# Reading a nanobody interface against a glutaredoxin domain

The starting design is a nanobody modelled against a glutaredoxin domain-containing protein from Bacillaceae. Its CDR2 loop lies against a target helix, while CDR1 and CDR3 reach a neighbouring strand.

Target sequence: MNQREVQVYISSNCKECDDLLHFLDKKNVKYISKNTSRNKSYLKEIQEENVYVTPVVKAYGNWILGFQEDQLSDVLGL

Starting nanobody: QVQLVESGGGLVQAGGSLRLSCAASGSSYAGARMGWYRQAPGKQRELVAAINIFGRTDYADSVKGRFTLSRDNAKNTVYLQMNSLKPEDTAVYYCNVRALEDYWGQGTQVTVSS

In silico complex, binder last:
Amino acid sequence: MNQREVQVYISSNCKECDDLLHFLDKKNVKYISKNTSRNKSYLKEIQEENVYVTPVVKAYGNWILGFQEDQLSDVLGL
Amino acid sequence: QVQLVESGGGLVQAGGSLRLSCAASGSSYAGARMGWYRQAPGKQRELVAAINIFGRTDYADSVKGRFTLSRDNAKNTVYLQMNSLKPEDTAVYYCNVRALEDYWGQGTQVTVSS
Repeated sequence: MNQREVQVYISSNCKECDDLLHFLDKKNVKYISKNTSRNKSYLKEIQEENVYVTPVVKAYGNWILGFQEDQLSDVLGL
Repeated sequence: QVQLVESGGGLVQAGGSLRLSCAASGSSYAGARMGWYRQAPGKQRELVAAINIFGRTDYADSVKGRFTLSRDNAKNTVYLQMNSLKPEDTAVYYCNVRALEDYWGQGTQVTVSS
């Protein structure tokens, strides 16, 4: 059985990140949040994918840069 | 795996206050959405309040203005301050952590007498 994971990379004091998490919470989405400001290994994870901004969602084989509500809804089937 | 330890429940007169706490331990779920659900006899478990890592809260309409949820991210602990308690708040209160799965505490009884 395949597990599908939603991972959200965030940084401290990030309004767009807060808005994204709020959106996911309202849609009852299960996710792990990874704070790149508090754990540099998370920052390295996204930089290895040539991503230098937060928030970033990794879900179901997709990388979504920024809080892109329509794309996020499409990828997660919301 | 995550372990959740609840405390602070009990018996209180209507109009009184209680403070619930829940500490998460085990795996690294710092930053997970945490909160409280409650279940009264004969009713379904319902959301009471939830808080994200940034401190943004979501409350059930029935508790807005009376309950305040806060979190200490360093301790992976949430606190539910319950004021102006009513008999209809009587329930078992369950701590919840939502990550890739929902994790639940054992429940703590809150009884509000008239």

Numbering runs sequentially along each chain, without an antibody scheme. All structures and binding effects here are predicted by computation, not measured.

In CDR2, Phe54 nestles among target Ile10, Cys17, Asp18 and Leu21, and Asn52 hydrogen-bonds to Asp18. Salt bridges join binder Arg33, Arg56, Asp58 and Asp102 to target Asp25, Asp19, Lys26 and Lys30, respectively. Each variant is compared with its parent, the best design so far.

## 1. Ala30Ser and Ala99Ile

What happens when Ala30Ser in CDR1 accompanies Ala99Ile in CDR3?

Result: The variant is predicted to bind far worse and is dropped. In the parent, Ala30 has no lasting target contact, while Ala99 shares a backbone hydrogen bond with target Tyr31. The variant cannot be placed reliably. Branching near the backbone may disturb that bond, but neither substitution is tested alone.

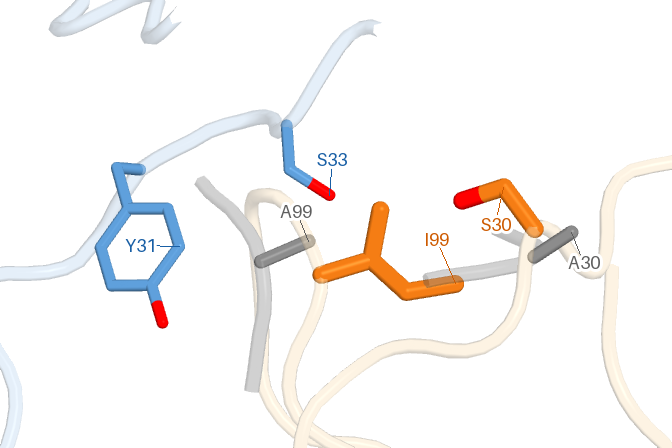
Ala30Ser and Ala99Ile near target Tyr31 and Ser33, with old side chains gray, new ones orange and target residues blue. The close-ups each come from a single predicted structure, whose polar contacts are dashed; the discussion ignores those that don't recur across predictions.

## 2. Ala30Ile

Does a larger hydrophobic side chain, from Ala30Ile, matter in CDR1?

Result: Predicted binding is essentially unchanged, so the parent stays. Ile30 only grazes target Ser33, suggesting that this position lies at the interface's margin.

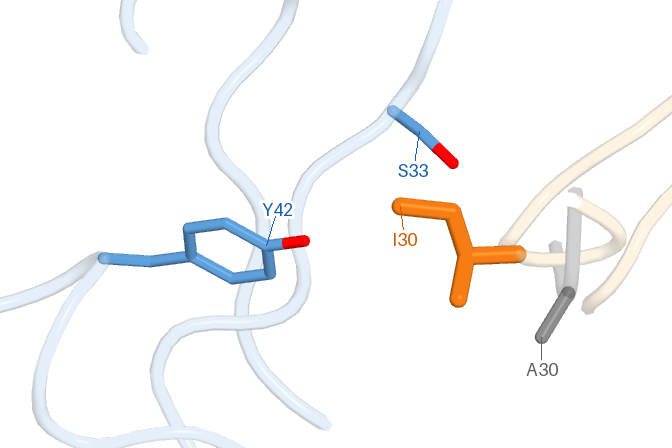
Ala30Ile with target Ser33 and Tyr42.

## 3. Ala99Met

How does CDR3 respond to the long, flexible side chain of Ala99Met?

Result: The predicted effect is neutral, and alanine is retained. Met99 keeps the backbone hydrogen bond to target Tyr31 and adds no other steady contact.

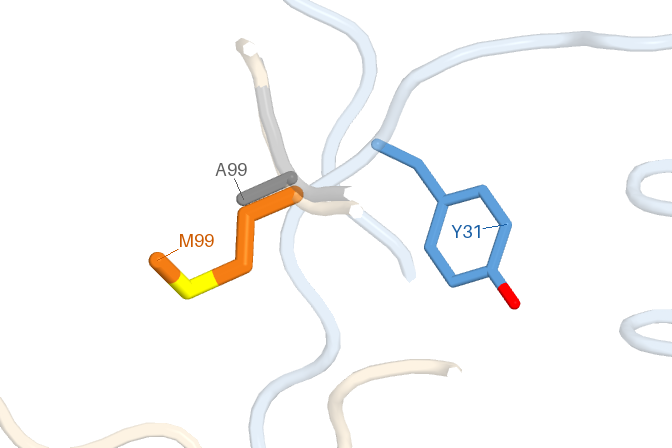
Ala99Met beside target Tyr31.

## 4. Arg56Gln and Asp102Asn

What follows when Arg56Gln in CDR2 and Asp102Asn in CDR3 replace charges with amides?

Result: This is expected to be a much weaker binder, and it is discarded. Parent Arg56 lies against target Asp18 and His22, hydrogen-bonds to His22 and pairs with Asp19, while binder Asp102 pairs with target Lys30. The variant has no dependable placement. Neutral amides cannot form salt bridges, a plausible cause, though the two substitutions cannot be separated.

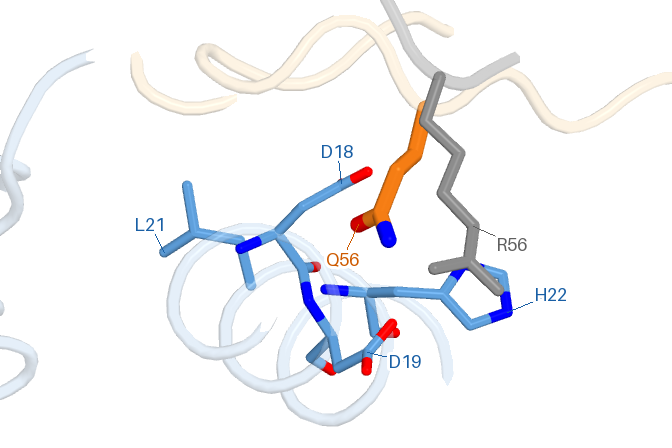
Arg56Gln, overlaid on the parent's pose, with target Asp18, Asp19, Leu21 and His22.

## 5. Ala99Trp

What does the broad aromatic ring of Ala99Trp do?

Result: It is predicted to impair binding severely, so Ala99 stays. No trustworthy bound arrangement emerges. Since methionine is tolerated, the trouble may be rigid bulk beside the backbone bond to target Tyr31.

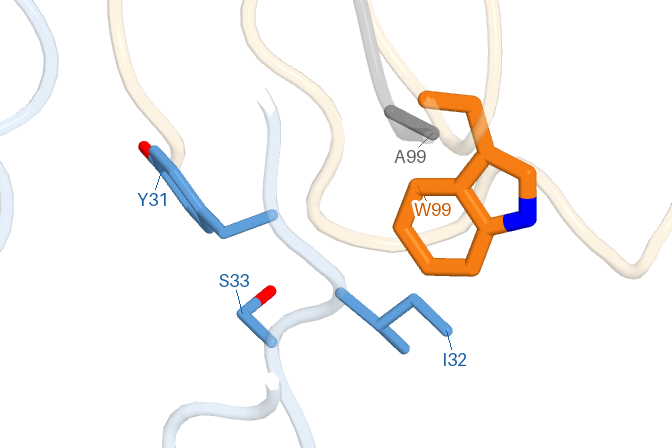
Ala99Trp with target Tyr31, Ile32 and Ser33.

## 6. Gly31Gln and Phe54Leu

How do Gly31Gln in CDR1 and Phe54Leu in CDR2 fare together?

Result: The predicted effect is negative, and neither is kept. Gln31 hydrogen-bonds to target Tyr42, replacing glycine's backbone bond to Ser33. Leu54 touches the same target residues as phenylalanine. Binder Ile53 gains contact with target Ser33, but binder Asn52 loses its bond to Asp18. The new contacts apparently fail to compensate, and either substitution could be responsible.

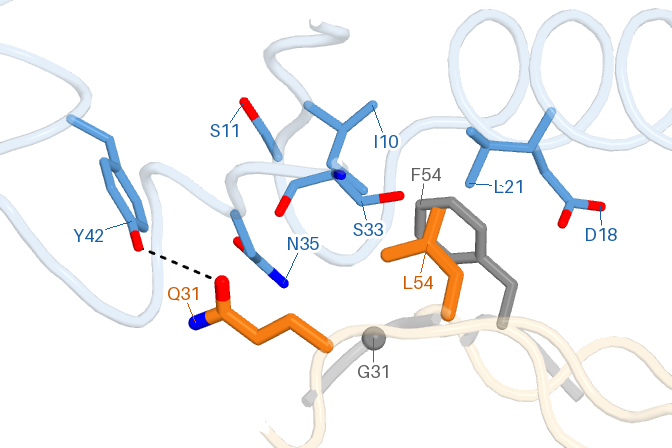
Gly31Gln and Phe54Leu with target residues including Ile10, Asp18, Leu21, Ser33 and Tyr42.

## 7. Ala32Ser and Ile53Val

What comes of adding a hydroxyl in CDR1 with Ala32Ser while trimming CDR2 with Ile53Val?

Result: The pair is predicted to improve binding, and both enter the new parent. Residue 32 has no steady target contact before or after, and Val53 brushes target Ile10 and Leu21 as lightly as isoleucine does. The contacts do not explain the gain, and neither substitution can take sole credit.

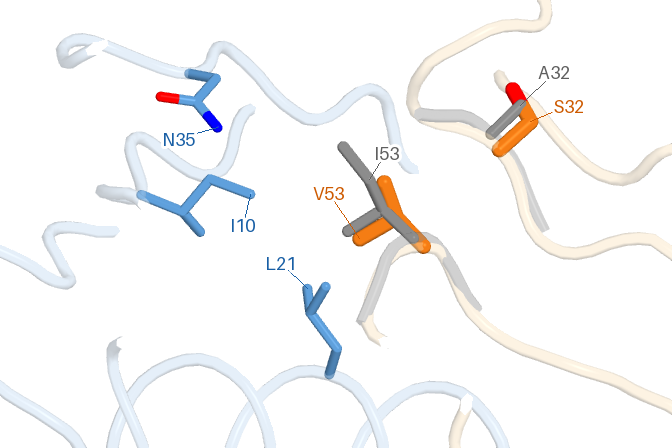
Ala32Ser and Ile53Val with target Ile10, Leu21 and Asn35.

## 8. Gly31Arg

What if Gly31Arg puts a long, positive side chain into CDR1?

Result: The predicted effect is strongly negative, and glycine remains. Its backbone hydrogen-bonds to target Ser33 in the parent, whereas the variant finds no convincing position. The loop may need glycine's small size or backbone freedom to approach the strand.

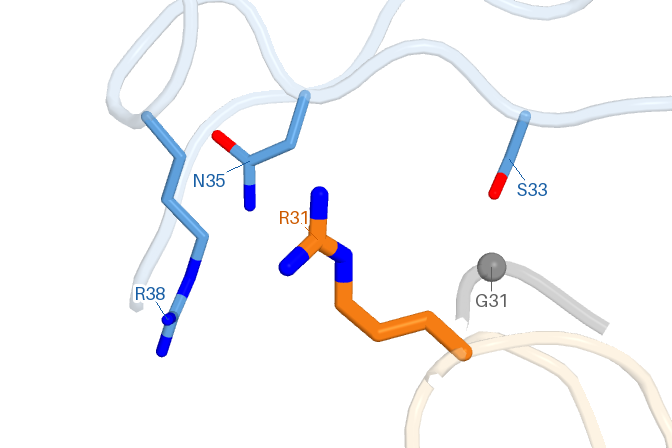
Gly31Arg, overlaid on the parent's pose, with target Ser33, Asn35 and Arg38.

## 9. Phe54Leu

How does Phe54Leu behave on its own?

Result: The variant is predicted to bind worse, so Phe54 stays. Leucine still meets target Ile10, Cys17, Asp18 and Leu21, and binder Val53 gains contact with target Ser33. Having the same neighbours need not mean fitting equally well: the larger, flat ring probably covers this mostly hydrophobic patch more fully.

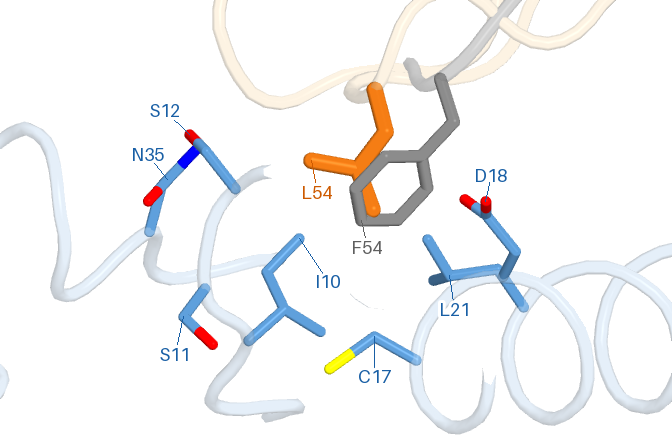
Phe54Leu among target residues including Ile10, Cys17, Asp18 and Leu21.

## 10. Leu100His

Does a polar ring in CDR3, from Leu100His, make a difference?

Result: The variant is expected to bind about as well as its parent and is not adopted. Leu100 rests against target Glu5, Tyr31 and Ile32, while His100 only skims these and Lys30. Meanwhile, binder Gly31 gains a hydrogen bond to the backbone of target Ser33, which may offset the looser packing.

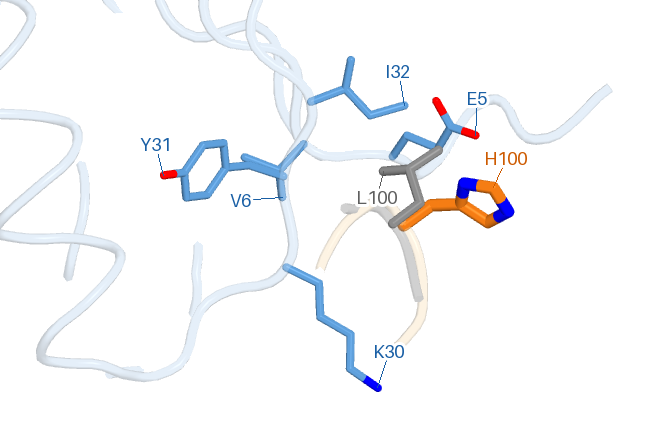
Leu100His with target Glu5, Val6, Lys30, Tyr31 and Ile32.

## 11. Asp58Leu

What happens when Asp58Leu exchanges a CDR2 charge for a hydrophobic side chain?

Result: This is expected to be a stronger binder, and it becomes the parent. The salt bridge to target Lys26 gives way to packing against His22, Asp25 and Lys26. Even charged residues offer nonpolar surface, such as lysine's carbon chain. Covering that surface may be worth more than an ion pair that competes with water, and removing a negative charge near target Asp25 may also help.

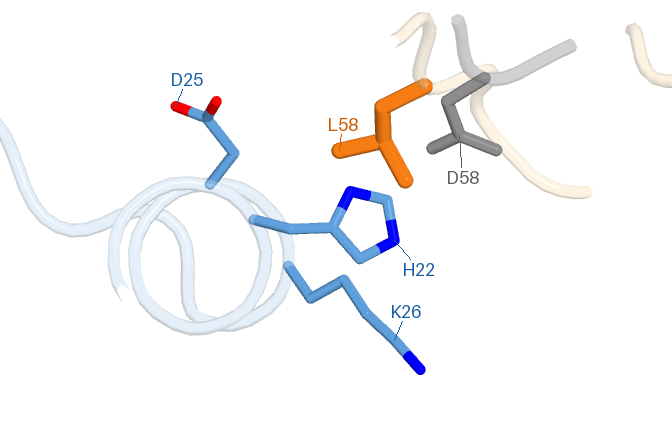
Asp58Leu beside target His22, Asp25 and Lys26.

## 12. Arg33Asn

How does the shorter, neutral side chain of Arg33Asn fare in CDR1?

Result: The substitution is predicted to impair binding and is set aside. Asn33 still reaches target Asp25, but a hydrogen bond replaces the salt bridge. This acidic spot seems to prefer a positive partner.

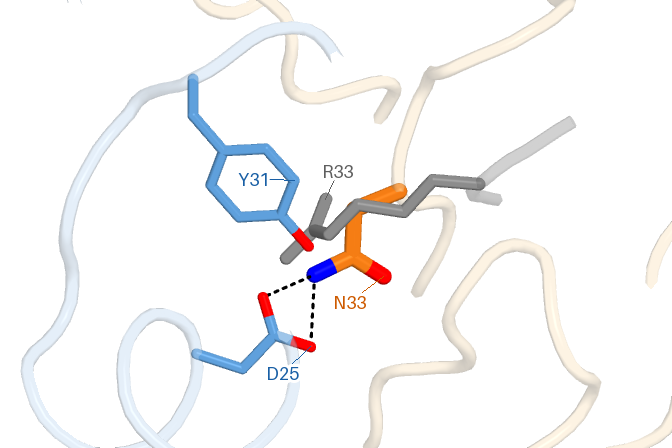
Arg33Asn with target Asp25 and Tyr31.

## 13. Phe54Glu

What if Phe54Glu swaps the CDR2 ring for a carboxylate?

Result: Predicted binding is far worse, and the parent stands. The variant's placement is too uncertain to read contacts from. In phenylalanine's site, glutamate would probably bury a charge against target Ile10 and Leu21 while repelling Asp18.

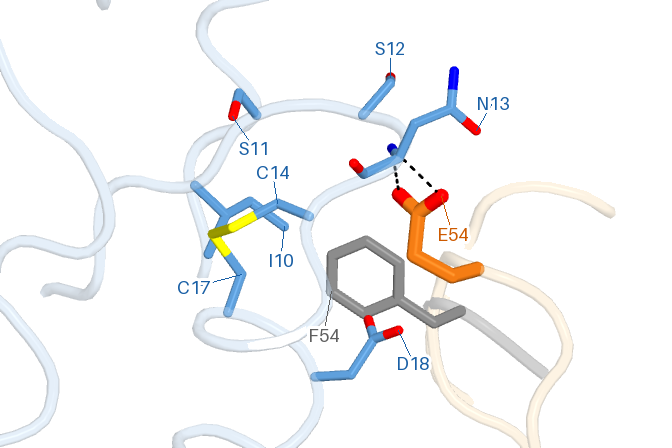
Phe54Glu with target residues including Ile10, Cys14, Cys17 and Asp18.

## 14. Arg33Lys and Arg56Thr

What is the effect of replacing two arginines through Arg33Lys and Arg56Thr?

Result: A much weaker binder is expected, so both arginines stay. Lys33 preserves the salt bridge to target Asp25 and lies against that residue. Thr56 hydrogen-bonds to target Asp18 and touches His22, but lacks arginine's salt bridge to Asp19 and hydrogen bond to His22. Those losses seem to outweigh removing a like charge near target Lys15, although lysine's share of the outcome is unknown.

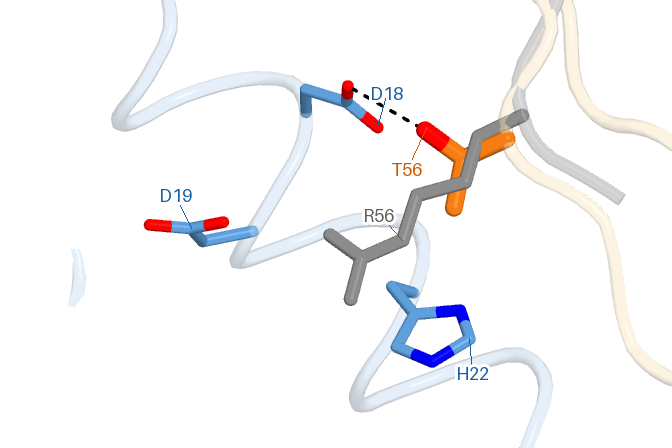
Arg56Thr with target Asp18, Asp19 and His22.

## 15. Phe54His and Leu100Thr

How does the nanobody respond when Phe54His and Leu100Thr make two hydrophobic positions more polar?

Result: The predicted effect is large and negative, and neither is carried forward. In this parent, Phe54 occupies its usual patch and Leu100 now leans on target Lys34. The variant settles into no reliable arrangement. Losing phenylalanine is a likely contributor, given the other substitutions there, but threonine may also matter.

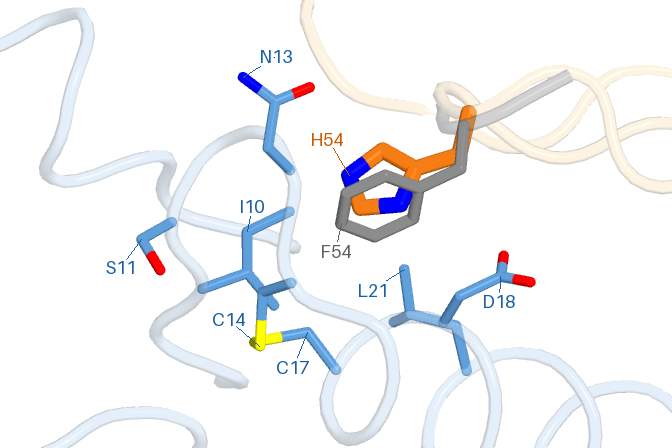
Phe54His with target residues including Ile10, Cys17, Asp18 and Leu21.

## 16. Arg33Thr and Phe54Leu

What does combining Arg33Thr with Phe54Leu produce?

Result: The variant is predicted to bind far worse, leaving the parent in place. Thr33 touches target Asp25 and hydrogen-bonds to it and Tyr31, but the salt bridge is gone. Leu54 keeps phenylalanine's neighbours. Elsewhere, binder Gly31 gains a backbone bond with target Ser33, Arg56 a salt bridge with target Asp18, and Arg98 packing against target Asn28, while Asn52 loses its bond to target Asp18. These additions apparently cannot make up for the missing charge and ring.

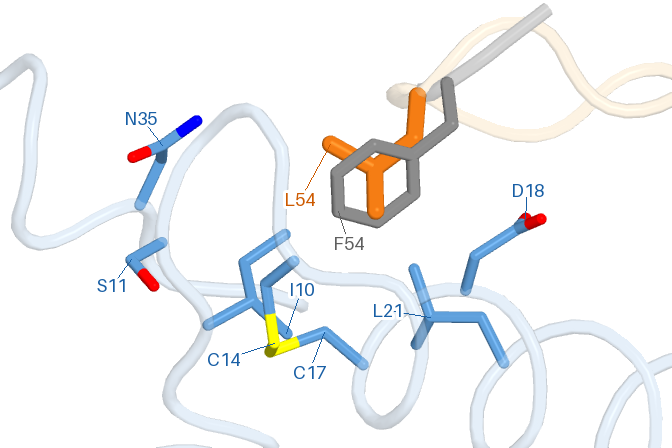
Phe54Leu with target residues including Ile10, Cys17, Asp18, Leu21 and Asn35.

## The resulting design

The best design is variant 11, carrying Ala32Ser, Ile53Val and Asp58Leu. It is predicted to bind far better than the starting nanobody, with a confidently modelled interface.

Final sequence: QVQLVESGGGLVQAGGSLRLSCAASGSSYAGSRMGWYRQAPGKQRELVAAINVFGRTLYADSVKGRFTLSRDNAKNTVYLQMNSLKPEDTAVYYCNVRALEDYWGQGTQVTVSS

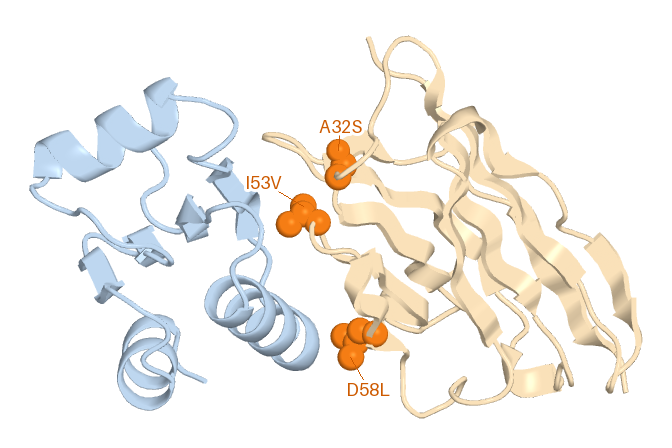
The final complex, with the target pale blue, the binder pale orange and side chains that differ from the start as orange spheres.

## What this target wants

The predictions favor an interface centred on CDR2 and the target helix. On the binder, that means phenylalanine at 54 for the patch around target Ile10 and Leu21, and hydrophobic leucine at 58 against target His22, Asp25 and Lys26. They also favor long, positive side chains facing the helix's acids: Arg33 for target Asp25 and, judging from paired substitutions only, Arg56 for target Asp19.

The best model retains binder Asn52's hydrogen bond to target Asp18 and binder Asp102's salt bridge to target Lys30. Binder Ser32 and Val53 are favored as a pair, for unclear reasons. Isoleucine at 30, methionine at 99 and histidine at 100 are tolerated without predicted gain.

The predictions argue against smaller or polar replacements at 54, short neutral side chains at 33 and probably 56, arginine at 31 and tryptophan at 99.